# Reading a minibinder's interface with a Bacillota phosphatase

The target is a phosphotyrosine protein phosphatase I domain-containing protein from Bacillota, and the sequence shown may be just one domain of it.

Target sequence: MKDLMFVCTGNTCRSPMAEGLAKKMMGNKKAMILSRGISVNLEEPANLSAVNAMEKKHISIKNHKSKRFDPREVTDNMLILTMTSRHETYLKYHYPMLEDRVHALLAYINLTGNIEDPYGMNQEVYDQCADQLEAAISKLMDQLDQ

The starting design is a 71-residue minibinder: SRERERLKRELLERMAEENISLPVETFWALLDFEQGEISREQAVEKQLAILEKYGPKHPEEYLEIFKRVVQ

Structure prediction before any mutation:
Amino acid sequence: MKDLMFVCTGNTCRSPMAEGLAKKMMGNKKAMILSRGISVNLEEPANLSAVNAMEKKHISIKNHKSKRFDPREVTDNMLILTMTSRHETYLKYHYPMLEDRVHALLAYINLTGNIEDPYGMNQEVYDQCADQLEAAISKLMDQLDQ
Amino acid sequence: SRERERLKRELLERMAEENISLPVETFWALLDFEQGEISREQAVEKQLAILEKYGPKHPEEYLEIFKRVVQ
């Protein structure tokens, strides 16, 4: 089973939710599932609205601490899935040795668009983002099982 | 474009020594320009706003290099 790393900007909104959803769907399968941010200065908890959105799905991310992307954490079989194509371009620019590991999540599963940043928005926007991530990651898991 | 790429890397590396977020937002402005989504003038305006937001020690030097990257 592939290891997974989800990447967004701050690692407090989108990617912690993606990590939680992926861990739930992976169940007892042995794989490392991480989330990271490209612009993380200090460890911070997940945004409260992201925590709430995950709790509605019976997933706890309340112990999450934001962490900066570090290429030394990328395992030999890790797939790096970014929330947007901008994040994908950023990582490929700064870490060209990882180019074939990095994909925007939606593009990887043959969908258009990006997982847009819910930061600063109300709970409903976070819930919709969580639903979008759940659908996308469900499709990802089906694809990885093939 | 070899010179442009070298200036871009130098700019981003120098910014990173001072602030983690500054080079990331600068990268977004450069990317928007490189993809034809904004003009050179709009990219410079974005960079001015970014520099004001983060208040680095030598914003004039960063802006000068940035202008050469997007020329």

The site combines a helical stretch of the target, bearing Arg86, Thr89, Tyr90 and Tyr93, with loop residues including Ile38, Ser39, Asn41 and Arg68. The binder's first helix reaches Tyr93, while its second helix and the preceding loop cover the rest. All structures here are computed, so every effect on binding is a prediction rather than a measurement.

## 1. Arg9Met

Q: What does Arg9Met, in the binder's first helix, do to the starting design?

A: Computed binding goes down. Arg9 only grazes target Tyr93, whereas methionine packs against it, and the backbone of binder Ile20 gains a hydrogen bond to target Asn41. These added contacts do not explain the decline.

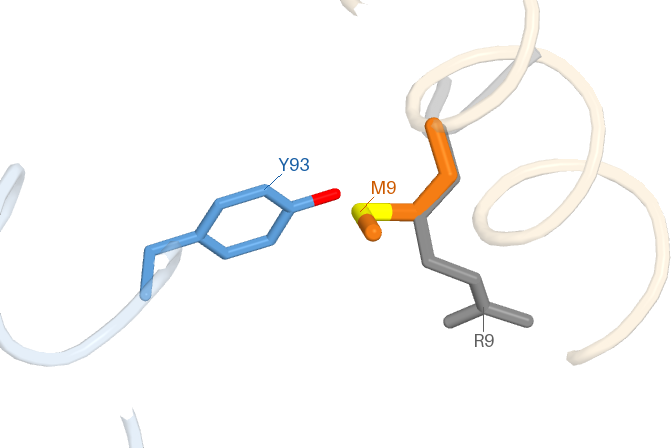
Arg9Met beside target Tyr93, with the old side chain gray, the new one orange and target residues blue. Throughout, dashed lines are the polar contacts of just the one model drawn; the description keeps to bonds found in a majority of the models.

## 2. Arg9Tyr

Q: How does an aromatic ring fare there, with Arg9Tyr?

A: This variant underperforms in silico by a wide margin. Tyrosine brushes target Tyr93 as lightly as arginine does, and binder Glu5 stops packing on that ring. The bulkier substitution may disturb its neighbor one helical turn away.

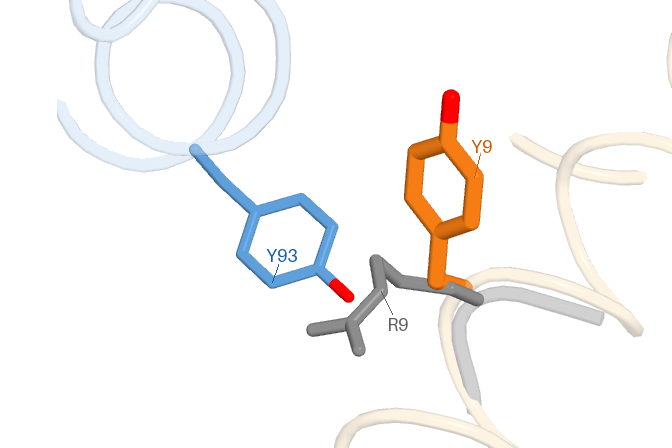
Arg9Tyr with target Tyr93.

## 3. Leu31Trp

Q: What follows from Leu31Trp, in the second helix?

A: Computed binding drops steeply. Leucine rests against target Arg86 and Thr89, but tryptophan keeps only Thr89. Its broad, rigid ring probably fits this spot poorly.

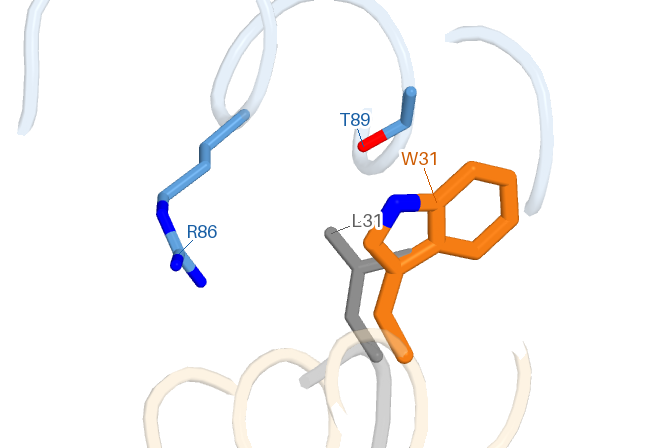
Leu31Trp with target Arg86 and Thr89.

## 4. Glu5Pro

Q: Back in the first helix, what is the effect of Glu5Pro?

A: Computed binding goes far down. Glutamate hydrogen-bonds to target Tyr93 and packs against it, while proline makes no lasting contact. Proline lacks a polar side chain and may also strain the helix.

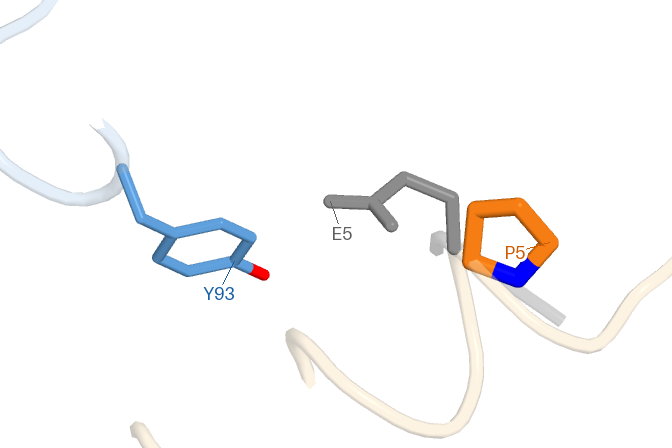
Glu5Pro with target Tyr93.

## 5. Arg9Ser

Q: What about a small polar residue, with Arg9Ser?

A: The variant badly underperforms in silico. Both side chains merely skim target Tyr93, so the contacts offer no explanation. Arginine's charge or its tendency to form helices might matter, since methionine, tyrosine and serine all fall short.

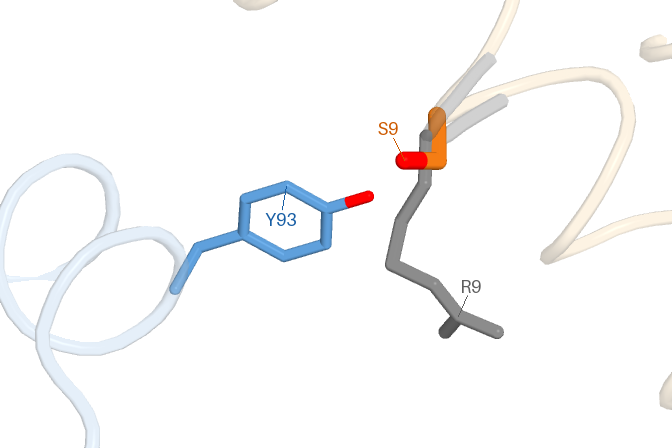
Arg9Ser with target Tyr93.

## 6. Phe27Asn

Q: How does the second helix respond to Phe27Asn?

A: Computed binding falls sharply. Phenylalanine lies against target Thr89, Tyr90 and Tyr93, whereas with asparagine the binder cannot be placed reliably, leaving its contacts unknown. A small amide is probably a poor match for this largely aromatic surface.

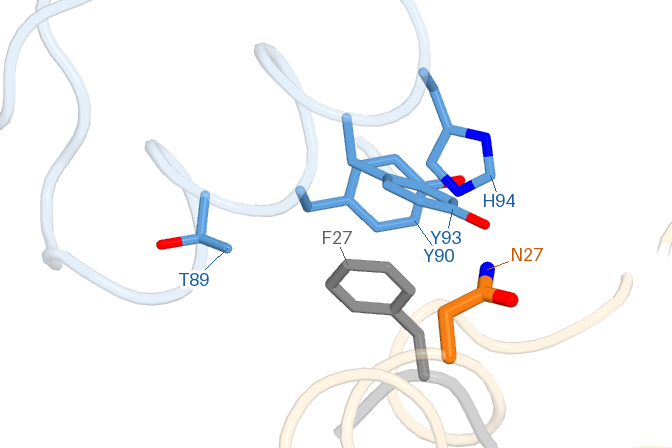
Phe27Asn with target Thr89, Tyr90, Tyr93 and His94.

## 7. Phe27Leu

Q: And Phe27Leu, which keeps the position hydrophobic?

A: It underperforms heavily in silico. Again the modeled placement is too uncertain to read. Hydrophobicity alone seems insufficient, which suggests that the target's tyrosines favor a large, flat partner.

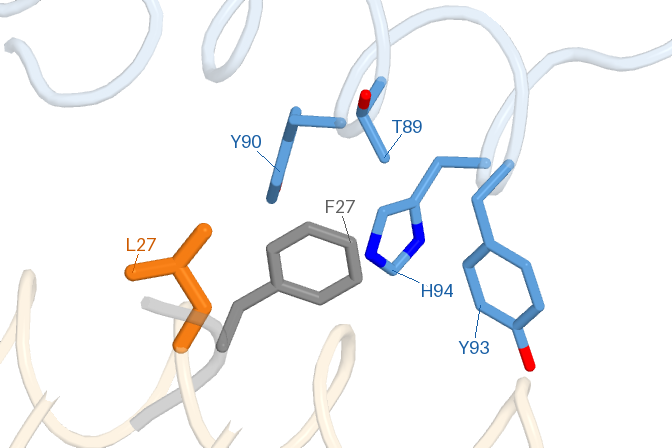
Phe27Leu with target Thr89, Tyr90, Tyr93 and His94.

## 8. Glu5Arg

Q: What happens when Glu5Arg reverses a charge?

A: Computed binding goes down. Arginine retains neither glutamate's hydrogen bond nor its packing with target Tyr93. Binder Leu12 now leans on that ring, apparently without making up the difference.

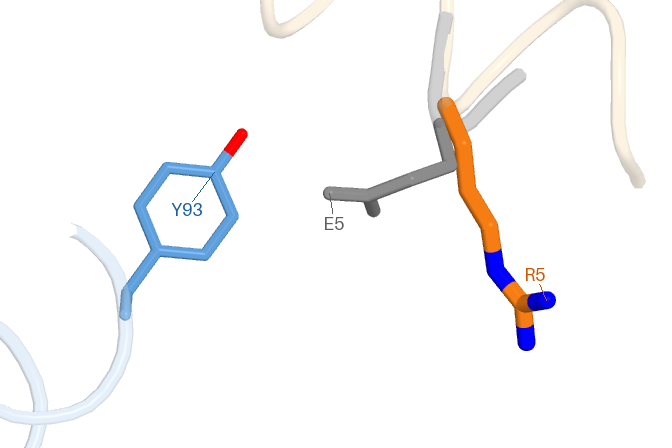
Glu5Arg with target Tyr93.

## 9. Lys8Glu

Q: What about the opposite reversal one turn along, Lys8Glu?

A: A large fall in computed binding follows. Glutamate packs on target Tyr93 as lysine does, and binder Leu12 joins in, but binder Glu5 loses both its hydrogen bond and its packing there. Lysine may help position Glu5, which another negative charge would repel.

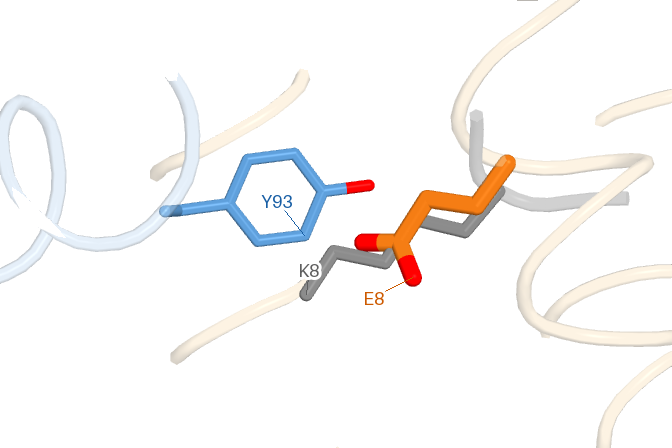
Lys8Glu with target Tyr93.

## 10. Glu5Gln

Q: How does Glu5Gln, which keeps the shape but removes the charge, compare?

A: It strongly underperforms in silico. Glutamine makes only glancing contact with target Tyr93, and the hydrogen bond disappears, although binder Leu12 gains packing there. Taken with proline and arginine, this points to a need for the carboxylate, a good acceptor for a tyrosine hydroxyl.

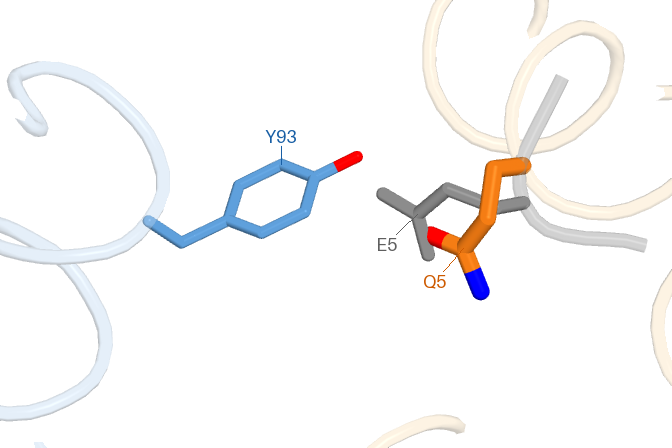
Glu5Gln with target Tyr93.

## 11. Lys8Gln

Q: What does a neutral amide do in Lys8Gln?

A: Computed binding goes down a long way. Lysine's packing on target Tyr93 dwindles to a light touch, and binder Glu5 again loses its hold on that residue. Since glutamine is uncharged, repulsion alone cannot account for the trouble at this position.

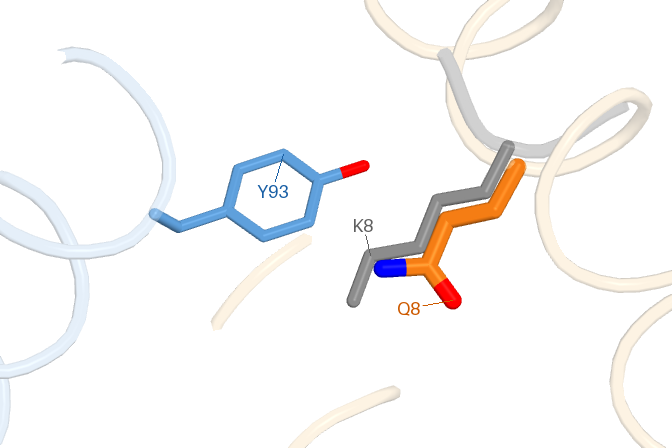
Lys8Gln with target Tyr93.

## 12. Pro23Ala

Q: What comes of Pro23Ala, early in the second helix?

A: Computed binding goes up, and this variant becomes the running best. Neither residue steadily touches the target, but binder Trp28 gains a backbone hydrogen bond with target Arg86. The effect is presumably indirect, with alanine perhaps letting the helix settle differently.

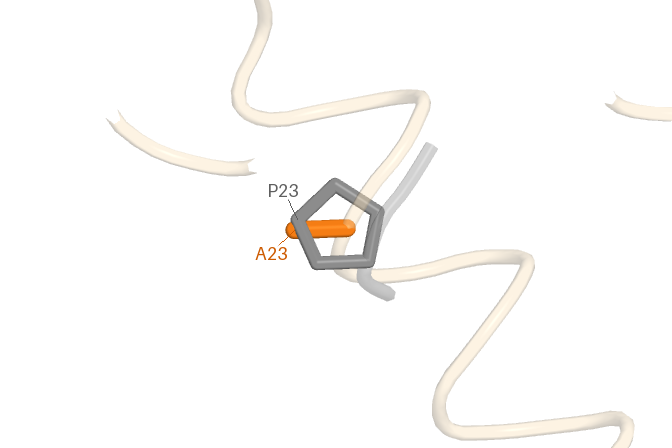
Pro23Ala, with no target residue near enough to be drawn.

## 13. Trp28Phe

Q: With Ala23 in place, what does Trp28Phe do?

A: It outperforms the running best in silico and is carried forward along with Ala23. Tryptophan packs on target Arg86, His87 and Tyr90. Phenylalanine keeps the packing with Arg86 and Tyr90 and reaches Ile38, giving up His87 and the backbone hydrogen bond. The smaller ring may sit more snugly between the target's loop and helix.

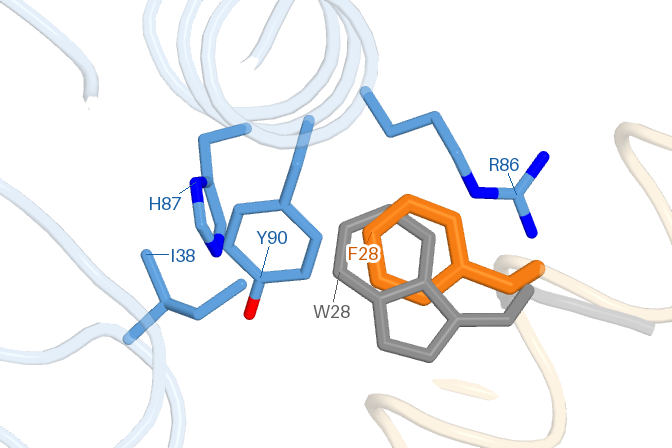
Trp28Phe with target Ile38, Arg86, His87 and Tyr90.

## 14. Lys8Tyr

Q: How does Lys8Tyr fare in this updated design?

A: Computed binding goes down. Both residues pack on target Tyr93, so the contacts leave the result unexplained. Glutamate, glutamine and tyrosine all lack lysine's positive charge, which may be what counts.

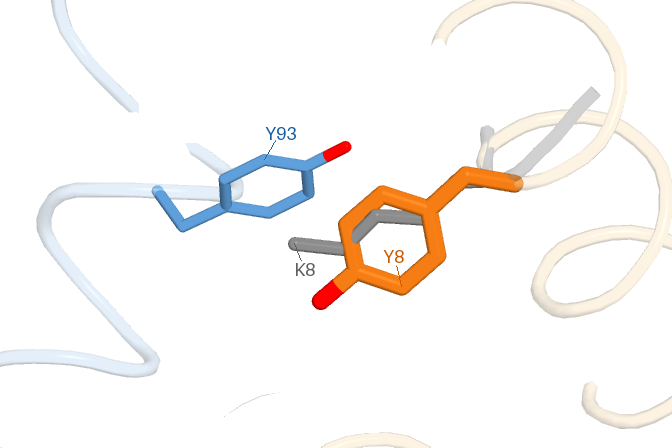
Lys8Tyr with target Tyr93.

## 15. Phe27Ala

Q: What happens when Phe27Ala trims the side chain to a methyl group?

A: The variant severely underperforms in silico. In the running best, phenylalanine spans target Thr89, Tyr90, Tyr93 and His94, while alanine reaches only Tyr90. Binder Asn19 also loses its hydrogen bond to target Asn41, suggesting that the ring steadies the wider interface.

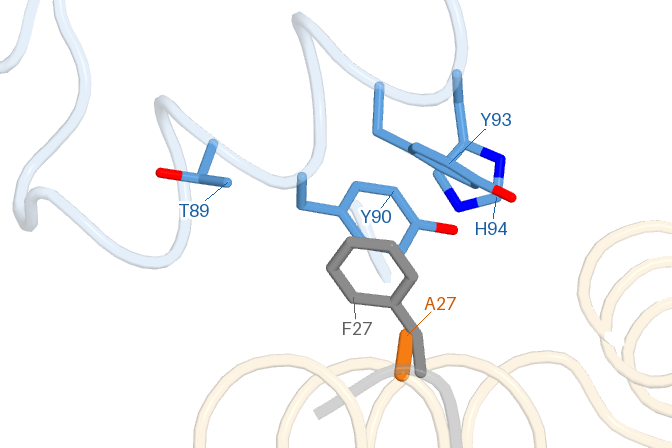
Phe27Ala with target Thr89, Tyr90, Tyr93 and His94.

## 16. Phe27Tyr

Q: And when Phe27Tyr adds a hydroxyl?

A: Computed binding is essentially unchanged, and the running best keeps Phe27. Tyrosine still packs on target Tyr90, Tyr93 and His94, though no longer on Thr89. Set against asparagine, leucine and alanine, this suggests that the aromatic ring is the key feature.

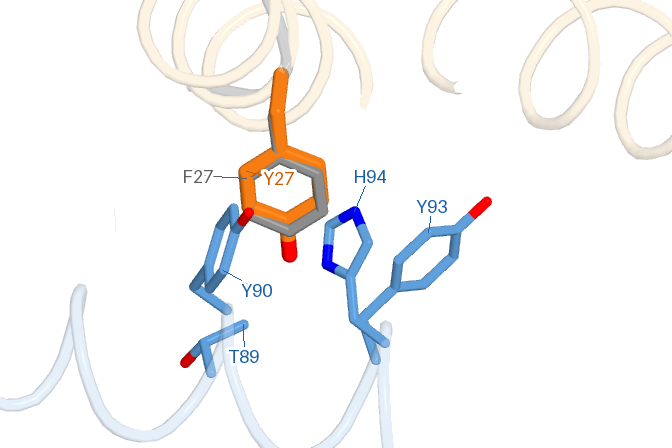
Phe27Tyr with target Thr89, Tyr90, Tyr93 and His94.

## 17. Phe28Ile

Q: What does a branched side chain do next door, in Phe28Ile?

A: Computed binding plunges. Isoleucine keeps target Arg86 but loses Ile38 and Tyr90. Binder Leu31 gains packing on Arg86, yet binder Asn19 loses its hydrogen bond to target Asn41, and binder Ile20 stops packing there. Isoleucine probably lacks the reach to bridge loop and helix as either aromatic residue can.

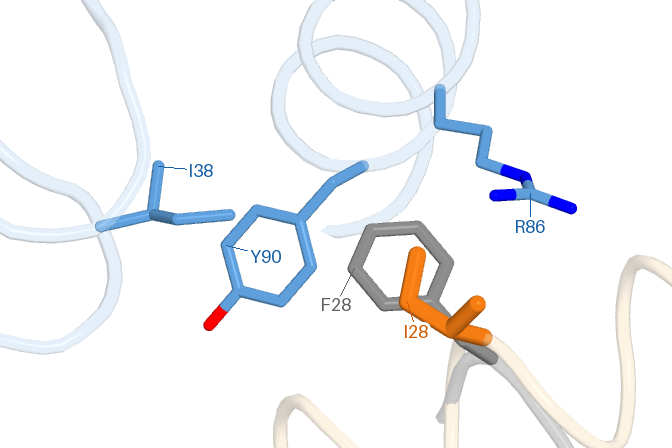
Phe28Ile with target Ile38, Arg86 and Tyr90.

## 18. Ala29Val

Q: What is the effect of Ala29Val, one residue further on?

A: Computed binding stays about level, and the substitution is not kept. Neither side chain makes steady contact with the target, which likely explains the tolerance.

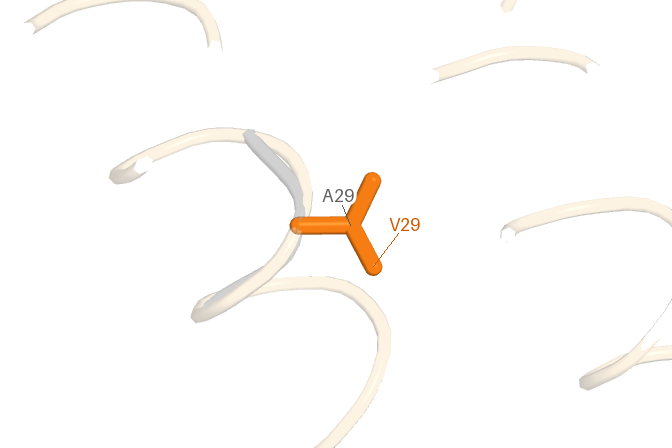
Ala29Val, with no target residue close enough to be shown.

## What this target wants

The best design overall carries Pro23Ala and Trp28Phe. It far outperforms the starting design in silico, and its interface is predicted with confidence.

Final sequence: SRERERLKRELLERMAEENISLAVETFFALLDFEQGEISREQAVEKQLAILEKYGPKHPEEYLEIFKRVVQ

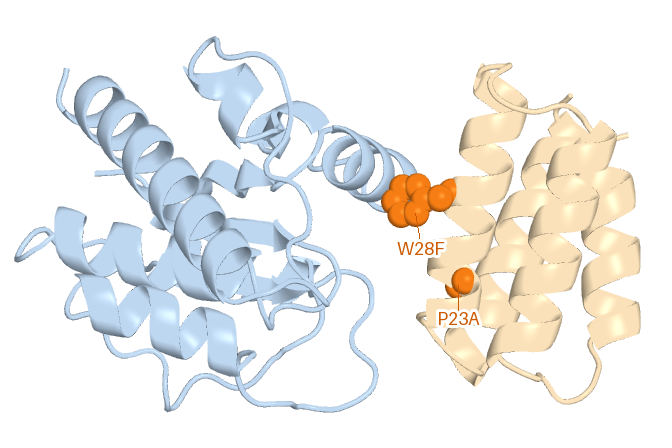
The final complex, with the target pale blue, the binder pale orange and the side chains that differ from the start as orange spheres.

The predictions favor neighboring aromatic residues on the binder's second helix. Position 27 takes phenylalanine or tyrosine against target Tyr90, Tyr93 and His94. Position 28 does best with phenylalanine, which bridges target Ile38, Arg86 and Tyr90. Nearby, leucine is preferred to tryptophan at 31, and alanine to proline at 23.

On the first helix, the models favor keeping charged residues around target Tyr93: Glu5 for its hydrogen bond, with Lys8 and Arg9 packing alongside in the final design. Other modeled contacts, not tested by substitution, complete the interface. Binder Asn19, Ile20, Ser21 and Val24 engage the target loop from Ile38 to Asn41, and binder Asp32 forms a salt bridge with target Arg86.

The predictions argue against non-aromatic residues at 27 or 28, a bulky ring at 31, and neutralizing or reversing the charges at 5, 8 and 9, even when the replacement appears to add contacts.